# Reshaping a nanobody against a ketosteroid isomerase-like protein

Let's begin with the surface our nanobody covers on its target, a ketosteroid isomerase-like protein from Mycobacterium. At its center lies a helix rich in alanine and glycine, flanked by short loops, a strand and the end of the chain.

Target sequence: MTDSAPNNADRIRTLLQAVDNADNDTIATCTAKDVHFRFGNAPPTKTRSELLAAAGSFRGAIAALRHTILNMWDVDGDTVIATMDVYYRRLDGRELNLPCCNIFRVDNGLVVDYLIYMDVNPVTAA

Starting nanobody: EVQLVESGGGLVQAGGSLRLSCVASGIIFSSALIAWYRQPPGNERDWVATIVRGRSKLADSVKGRFTVSRDNAKNTLYLQMNSLEPEDTATYYCWDFRGMIWGQGTLVTVSS

Predicted starting complex, target first:
């Protein structure tokens, strides 16, 4: 009898793939109802519904999105730090790859903190 | 303080049209990312439409029937809804990505 629950790094890979695919059901299963979400300089949010609104509205502003994880560190048993390149295709057809760092905290198998550090301005700039 | 105020909802028969407005204040509207959402009775809020610098994207369920536009001089985002169907019945909201806030919503009821 063996049971191998996904480690926190695997949970984060699942979450980011769901974000890439606009898979709100999977985003919801990966995150706590009261997930703390912070995107750069924007005010933090306190609910999954706000996270889903942020993800959906941003996804609606671009044609394509793909995270490529470069490094991932699982620290203190509950924290994942990930560095990545994020590919975007803008609605005007231009393509971008932007550096990004995310910090996650996982509690009882659910993401409870989701912090995004990047300069996203090139995605919507002129 | 960012505020979003939706208006233009009401009762309309299937096949009809409505235009919703979302007036924003407390933001630099020309650079804002504001999207339309809708919440059918008893359901979650679903993304409907976004427009960024004259280019729009719409949910598949409304493509060809709805259009989104913006008037930067009036700080207003519009949703033109044509060929309305009963399943379009919902409260329609604006969401401002940079402010992480909702508007108050405007109710659209489509009767057949």
């Amino acid at each position: 009898m063996t049971d191998s629950a996904p480690n926190n790094a695997d949970r984060i890979r699942t979450l980011l793939q769901a974000v890439d695919n606009a898979d709100n059901d999977t985003i919801a299963t990966c995150t706590a109802k009261d997930v703390h979400f912070r995107f750069g300089n924007a005010p933090p949010t306190k609910t999954r519904s706000e996270l889903l609104a942020a993800a959906g509205s941003f996804r609606g502003a671009i044609a394509a999105l793909r995270h490529t994880i470069l490094n991932m560190w699982d620290v203190d048993g509950d924290t994942v730090i990930a560095t990545m390149d994020v590919y975007y295709r803008r609605l005007d057809g231009r393509e971008l790859n932007l550096p990004c760092c995310n910090i996650f905290r996982v509690d009882n198998g659910l993401v409870v903190d989701y912090l995004i550090y990047m300069d996203v301005n090139p995605v919507t700039a002129a | 303080e960012v505020q979003l105020v939706e208006s233009g909802g009401g009762l309309v028969q299937a096949g009809g049209s409505l235009r919703l407005s979302c007036v924003a204040s407390g933001i630099i509207f020309s650079s804002a990312l504001i999207a339309w959402y809708r919440q059918p009775p008893g359901n979650e809020r679903d993304w409907v439409a976004t427009i960024v610098r004259g280019r729009s994207k719409l949910a598949d369920s409304v493509k060809g029937r709805f259009t989104v536009s913006r008037d930067n001089a009036k700080n207003t985002l519009y949703l033109q809804m044509n060929s309305l169907e009963p399943e379009d019945t919902a409260t329609y909201y604006c969401w401002d990505f940079r402010g992480m806030i909702w508007g108050q919503g405007t109710l659209v009821t489509v009767s057949s």

Numbering runs sequentially along each chain, without an antibody scheme, and all replacements are in the nanobody. The structures and effects on binding are a prediction model's educated guesses, and none has been measured.

## R53Y and W95I

Arg53, in CDR2, hydrogen-bonds to the backbone of target Thr124 and lies against Ala125 and Ala126. Trp95, in CDR3, covers target Glu50, Ala53 and Ala54 and hydrogen-bonds to Ser57. With R53Y and W95I, the mutant ranks far worse than the start, and no reliable pose emerges. Isoleucine lacks the indole's breadth and hydrogen-bond donor, though either replacement could be responsible.

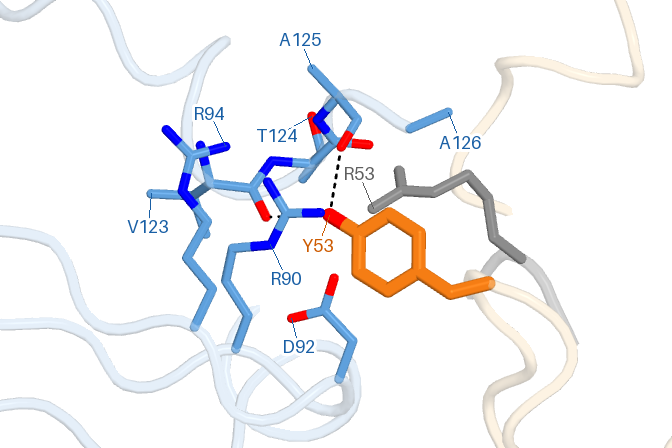
R53Y beside target Arg90 and Thr124 to Ala126, with the old side chain gray, the new one orange and target residues blue. Throughout, dashed lines are the polar contacts of just the one model drawn; the description keeps to bonds found in a majority of the models.

## W95K and R98L

W95K changes the same tryptophan, while R98L replaces a CDR3 arginine that grazes target Ala42, Pro43, Asn121 and Thr124. This mutant is much less likely to bind, by the model. Its placement is uncertain, but a flexible, charged lysine seems a poor cover for the target's alanines.

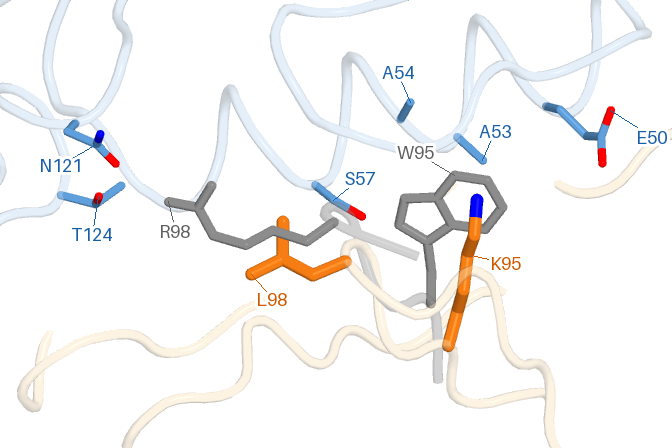
W95K and R98L with target Glu50, Ala53, Ala54, Ser57, Asn121 and Thr124.

## T50Q and V52W

In CDR2, Thr50 rests on target Gly60 and Ala61, and Val52 on Ala61 and Leu91. Together, T50Q and V52W are predicted to diminish binding sharply. Gln50 hydrogen-bonds to the target backbone at Ser57 and Gly60, and Trp52 keeps Ala61, but the nanobody's Leu33 and Ala35 lose their hold on the helix. The larger side chains may prop the surfaces apart.

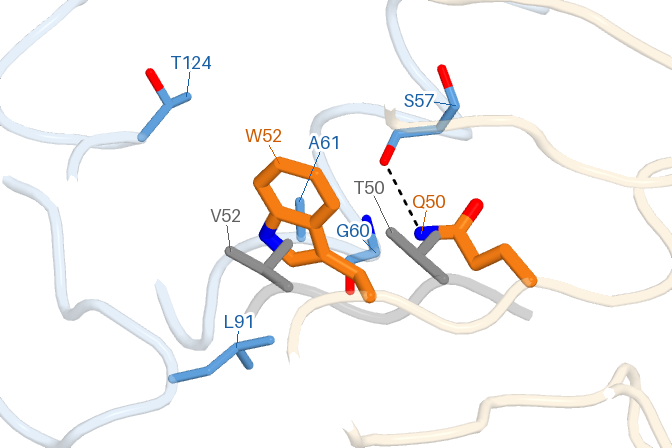
T50Q and V52W near target Ser57, Gly60, Ala61 and Leu91.

## T50L and W95L

Now leucine replaces both Thr50, over target Gly60 and Ala61, and Trp95, the partner of target Ser57. The mutant ranks far worse and cannot be placed with confidence. Hydrophobicity alone may not substitute for the shapes and polar groups of these residues.

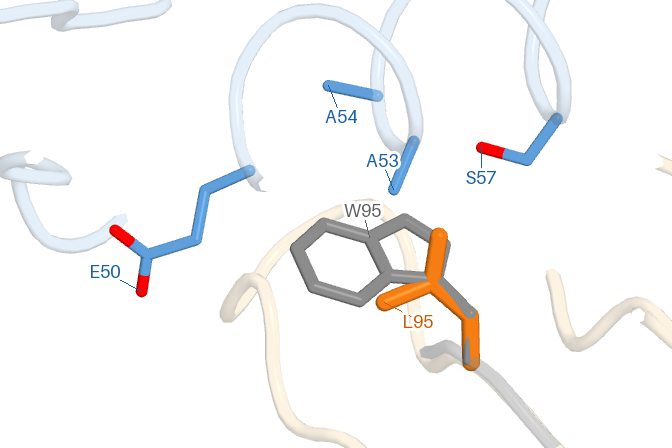
W95L, laid onto the earlier design's pose, with target Glu50, Ala53, Ala54 and Ser57.

## R55K and R98P

Arg55, in CDR2, leans on target Leu91 and Asp92, while Arg98 skims the edge of the site. R55K with R98P is expected to reduce affinity greatly, and no dependable pose results. Lysine keeps the charge without arginine's flat tip, and proline could distort CDR3, but we cannot separate these possibilities.

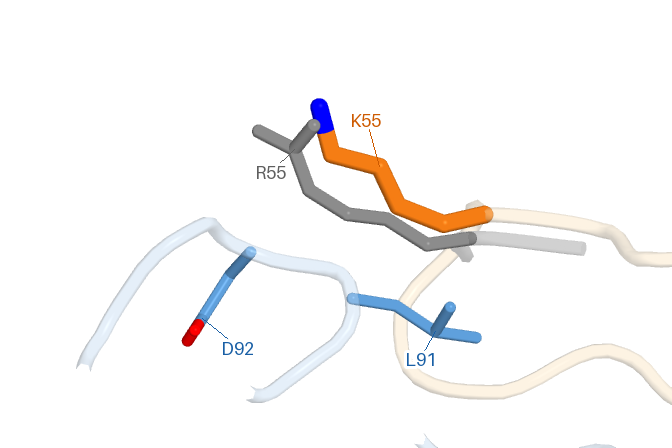
R55K next to target Leu91 and Asp92.

## K57G and F97K

Lys57, in CDR2, lies on target Gly60 and hydrogen-bonds to the backbone of Arg59 and Ile62, despite Arg59's like charge. Phe97, in CDR3, nestles among target Phe39, Ala54 and Phe58. With K57G and F97K, the nanobody is predicted to bind far more weakly. Both new residues make only glancing contact. Relieving the repulsion apparently cannot repay losing the hydrogen bonds and putting charge beside a hydrophobic patch.

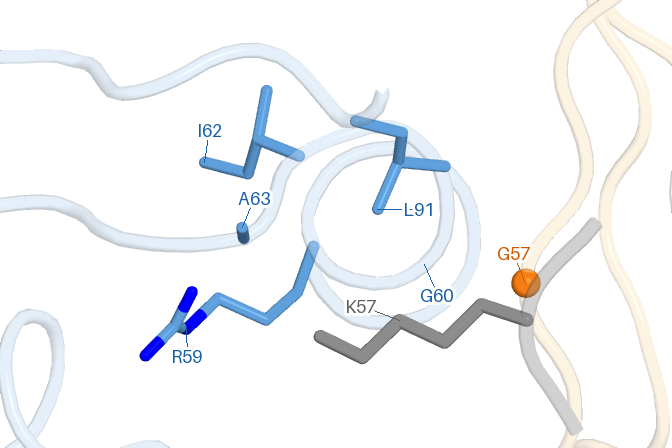
K57G near target Arg59, Gly60, Ile62 and Leu91.

## L33F and F97M

Leu33, in CDR1, touches target Phe58 and Ala61, sharing Phe58 with the nanobody's Phe97. The L33F and F97M mutant ranks far worse, with no trustworthy pose. Both positions stay hydrophobic, so shape may matter here as much as oiliness.

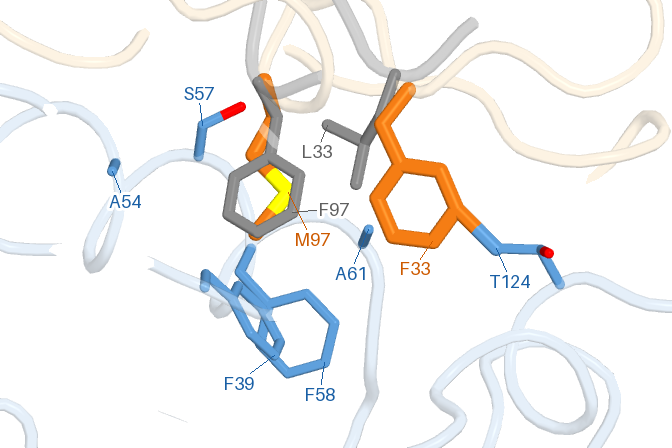
L33F and F97M among target Phe39, Ala54, Phe58 and Ala61.

## R53H and R98D

These replacements take Arg53 from the target's tail and Arg98 from beside target Ala42 and Pro43. The mutant ranks about the same, and we keep the starting design. His53 hydrogen-bonds to target Arg90 and the backbone of Thr124 and Ala125, while Asp98 remains peripheral. Neither arginine seems essential.

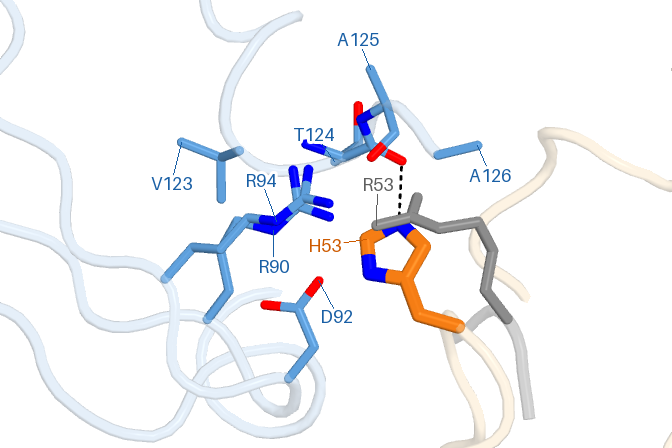
R53H beside target Arg90, Thr124 and Ala125.

## W95Q and F97L

Here both CDR3 aromatics change, Trp95 on the target helix and Phe97 against target Phe39 and Phe58. The pair is predicted to diminish binding substantially. Gln95 preserves the hydrogen bond to target Ser57 but loses the packing, and Leu97 no longer reaches Phe39. This suggests that the broad rings supply something the hydrogen bond alone cannot.

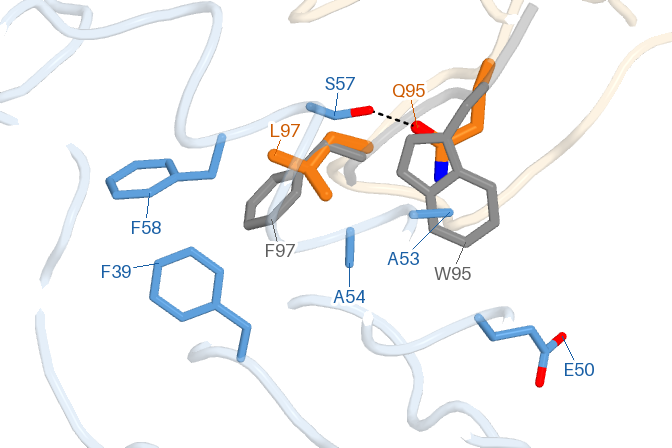
W95Q and F97L with target Phe39, Glu50, Ala54, Ser57 and Phe58.

## V52Y and G99T

Val52 sits between target Ala61 and Leu91, and Gly99, in CDR3, just brushes target Pro43. With V52Y and G99T, binding is much less likely, by the model, and the pose is unresolved. Like tryptophan before it, tyrosine may be too bulky at 52, although threonine could also strain CDR3.

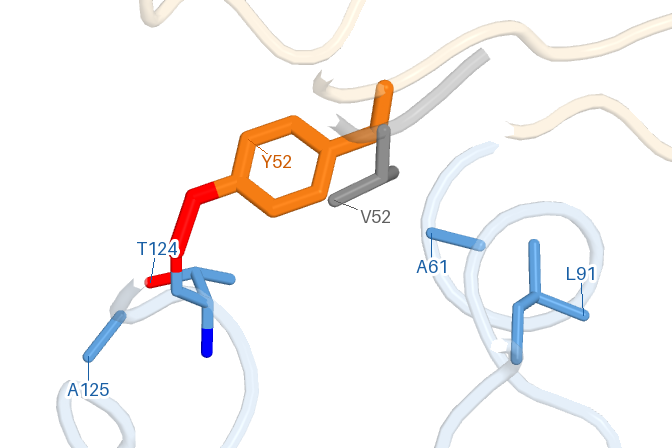
V52Y near target Ala61, Leu91 and Thr124.

## R53Y and G99N

R53Y again replaces the arginine on target Thr124 to Ala126, this time alongside G99N near target Pro43. The mutant ranks better and becomes the best design so far. Tyr53 spreads across target Arg90, Leu91, Asp92, Thr124 and Ala126 and hydrogen-bonds to Leu91's backbone, while Asn99 makes little contact. The ring may help by bridging loop and tail, though its contribution isn't isolated. W95I now looks the likelier culprit in the first mutant.

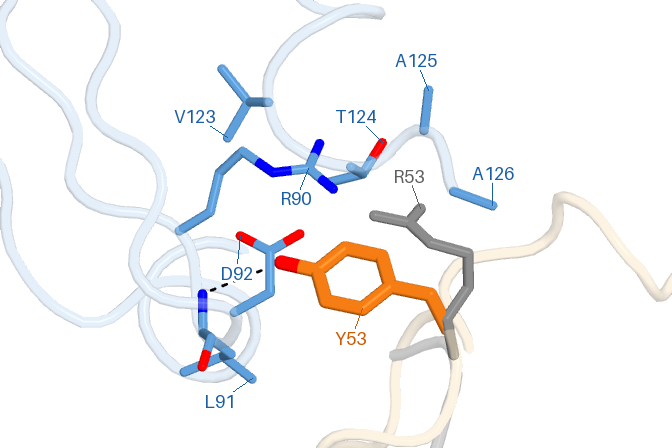
R53Y among target Arg90, Leu91, Asp92, Thr124 and Ala126.

## S56T and R98F

Building on Tyr53 and Asn99, we change Ser56, a CDR2 residue grazing target Leu91, and Arg98, loosely beside target Ala42, Pro43 and Asn121. S56T with R98F is expected to enhance affinity, giving a new best design so far. Thr56 stays marginal, while Phe98 settles on target Thr124, as does Val52. Thr50 gains a hydrogen bond to the backbone of target Ser57, and Tyr53 leaves target Arg90. Added packing on the tail is a plausible reason, but the two replacements share the credit.

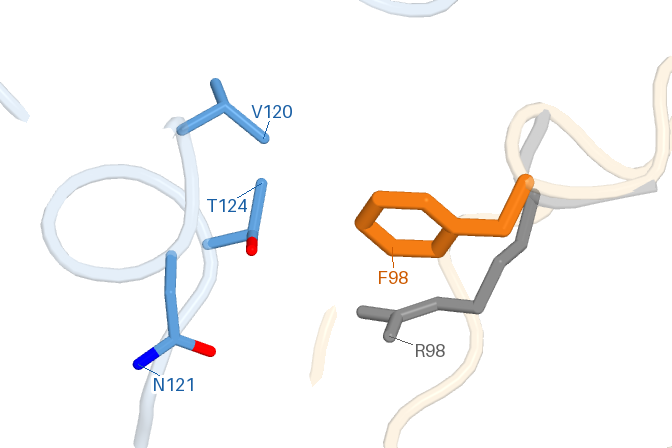
R98F near target Val120, Asn121 and Thr124.

## T50Y and R55Y

In this new background, Thr50 grips the target helix, and Arg55 touches target Leu91 and Asp92 and hydrogen-bonds to the backbone of Thr124 and Ala125, near the like-charged Arg90. Tyrosine at both positions ranks far worse than the best design so far. No convincing pose appears; crowding at 50 or lost hydrogen bonds at 55 could explain it.

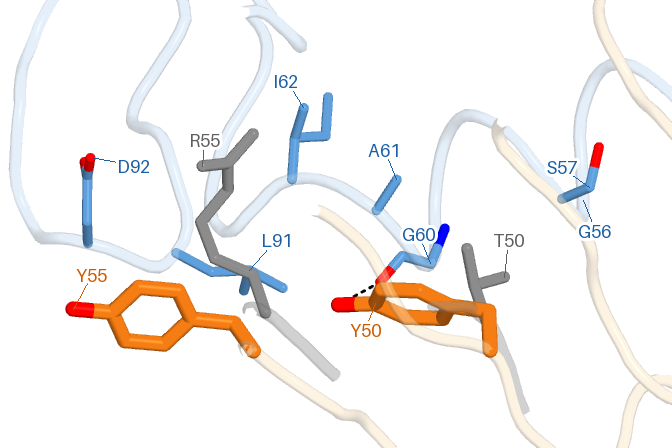
T50Y and R55Y with target Ser57, Gly60, Ala61, Leu91 and Asp92.

## Y53L and F97G

Tyr53 now rests on target Ala125 and Ala126, and Phe97 still meets target Phe39, Ala54 and Phe58. The Y53L and F97G mutant is predicted to bind much more weakly and has no settled pose. Glycine would leave that hydrophobic patch bare, so we learn little about leucine at 53.

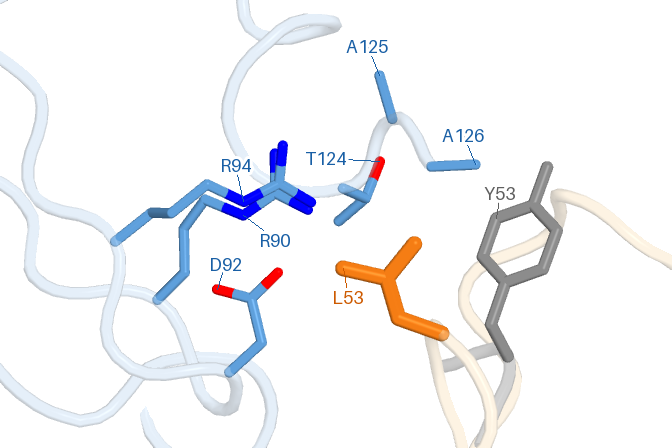
Y53L near target Arg90 and Thr124 to Ala126.

## Y53F and F98L

Both Tyr53 and Phe98 lie against the target's tail. Replacing them with phenylalanine and leucine, respectively, is expected to reduce affinity severely, and leaves the pose in doubt. One loses a hydroxyl and the other a ring, but the known contacts don't explain so large a drop.

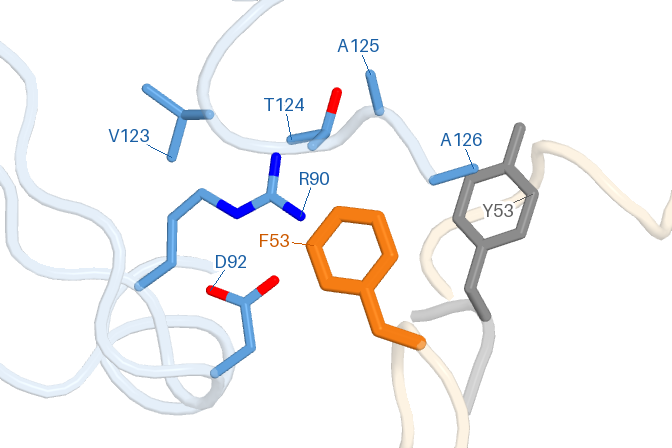
Y53F, laid onto the earlier design's pose, with target Arg90, Asp92 and Thr124 to Ala126.

## L33W and T50Y

Leu33 now touches target Ser57 and Ala61, beside Thr50 on the same stretch of helix. With L33W and T50Y, the mutant ranks far worse and finds no credible pose. Two large rings probably overfill this close approach.

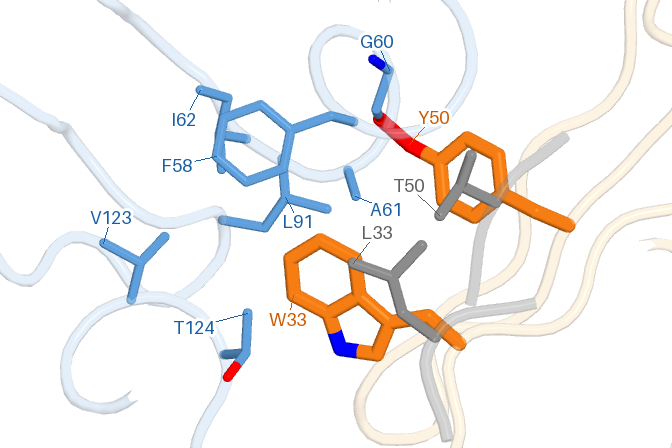
L33W and T50Y near target Phe58, Gly60, Ala61 and Ile62.

## T50N and N99T

Thr50 hydrogen-bonds to the backbone of target Ser57 and covers Gly60 and Ala61, while Asn99 hardly reaches target Pro43. T50N with N99T is predicted to diminish binding greatly. Asn50 retains the hydrogen bond and Gly60 but loses Ala61, and Thr99 stays peripheral. Threonine's compact, branched shape may matter at 50, though the change at 99 could also affect the loop.

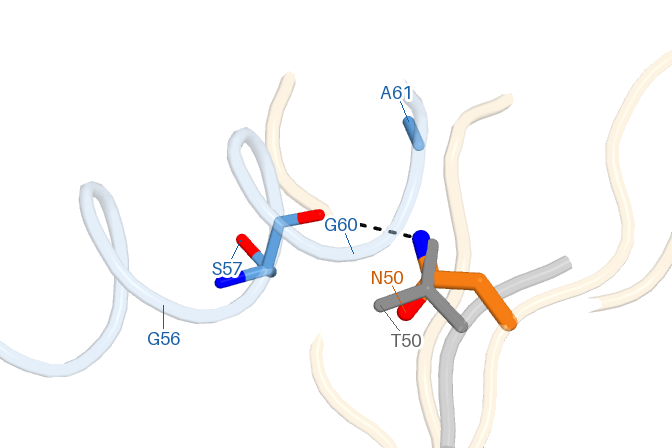
T50N beside target Ser57, Gly60 and Ala61.

## L33W and N99R

L33W, over target Ser57 and Ala61, is now paired with N99R beside target Pro43. This mutant is far less likely to bind, by the model. Yet Trp33 adds packing on target Phe58 and Thr124 and a hydrogen bond to Ser57's backbone, while Arg99 makes only slight contact. These richer contacts don't account for the outcome.

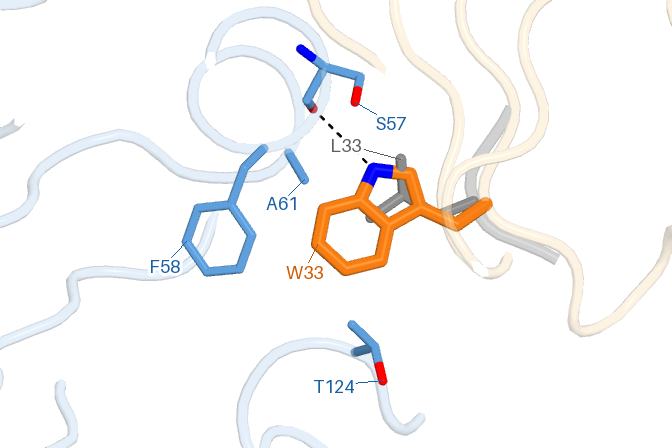
L33W with target Ser57, Phe58, Ala61 and Thr124.

## What this target wants from a binder

The best design overall carries R53Y, S56T, R98F and G99N. It ranks far better than the start, and its interface is predicted with confidence.

Final nanobody: EVQLVESGGGLVQAGGSLRLSCVASGIIFSSALIAWYRQPPGNERDWVATIVYGRTKLADSVKGRFTVSRDNAKNTLYLQMNSLEPEDTATYYCWDFFNMIWGQGTLVTVSS

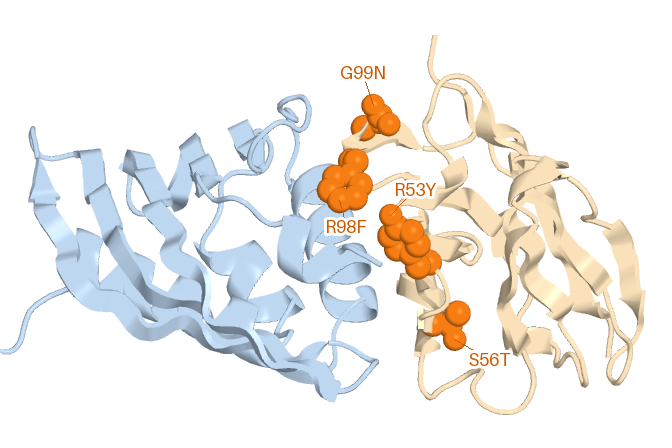
The whole final complex, with the target pale blue, the nanobody pale orange and side chains that differ from the start as orange spheres.

The predictions favor keeping the nanobody's aromatic core: Trp95 across the target helix, hydrogen-bonded to Ser57, and Phe97 against target Phe39 and Phe58. The nanobody's Ala35, Tyr37, Trp47, Met100 and Trp102 also meet the helix, though none was varied. Around target Gly60 and Ala61, the predictions favor modest side chains, namely Leu33, Thr50 and nearby Val52. They also favor retaining the nanobody's long Arg55 and Lys57, which reach target backbone.

The room for improvement appears at the rim, where the favored design has Tyr53 and Phe98 on the target's tail, accompanied by the small, polar Thr56 and Asn99. The predictions argue against shrinking or charging the core aromatics, enlarging the residues near the helix's end, or trusting extra contacts alone. Since every mutant pairs two replacements, these preferences remain inferences about any single position.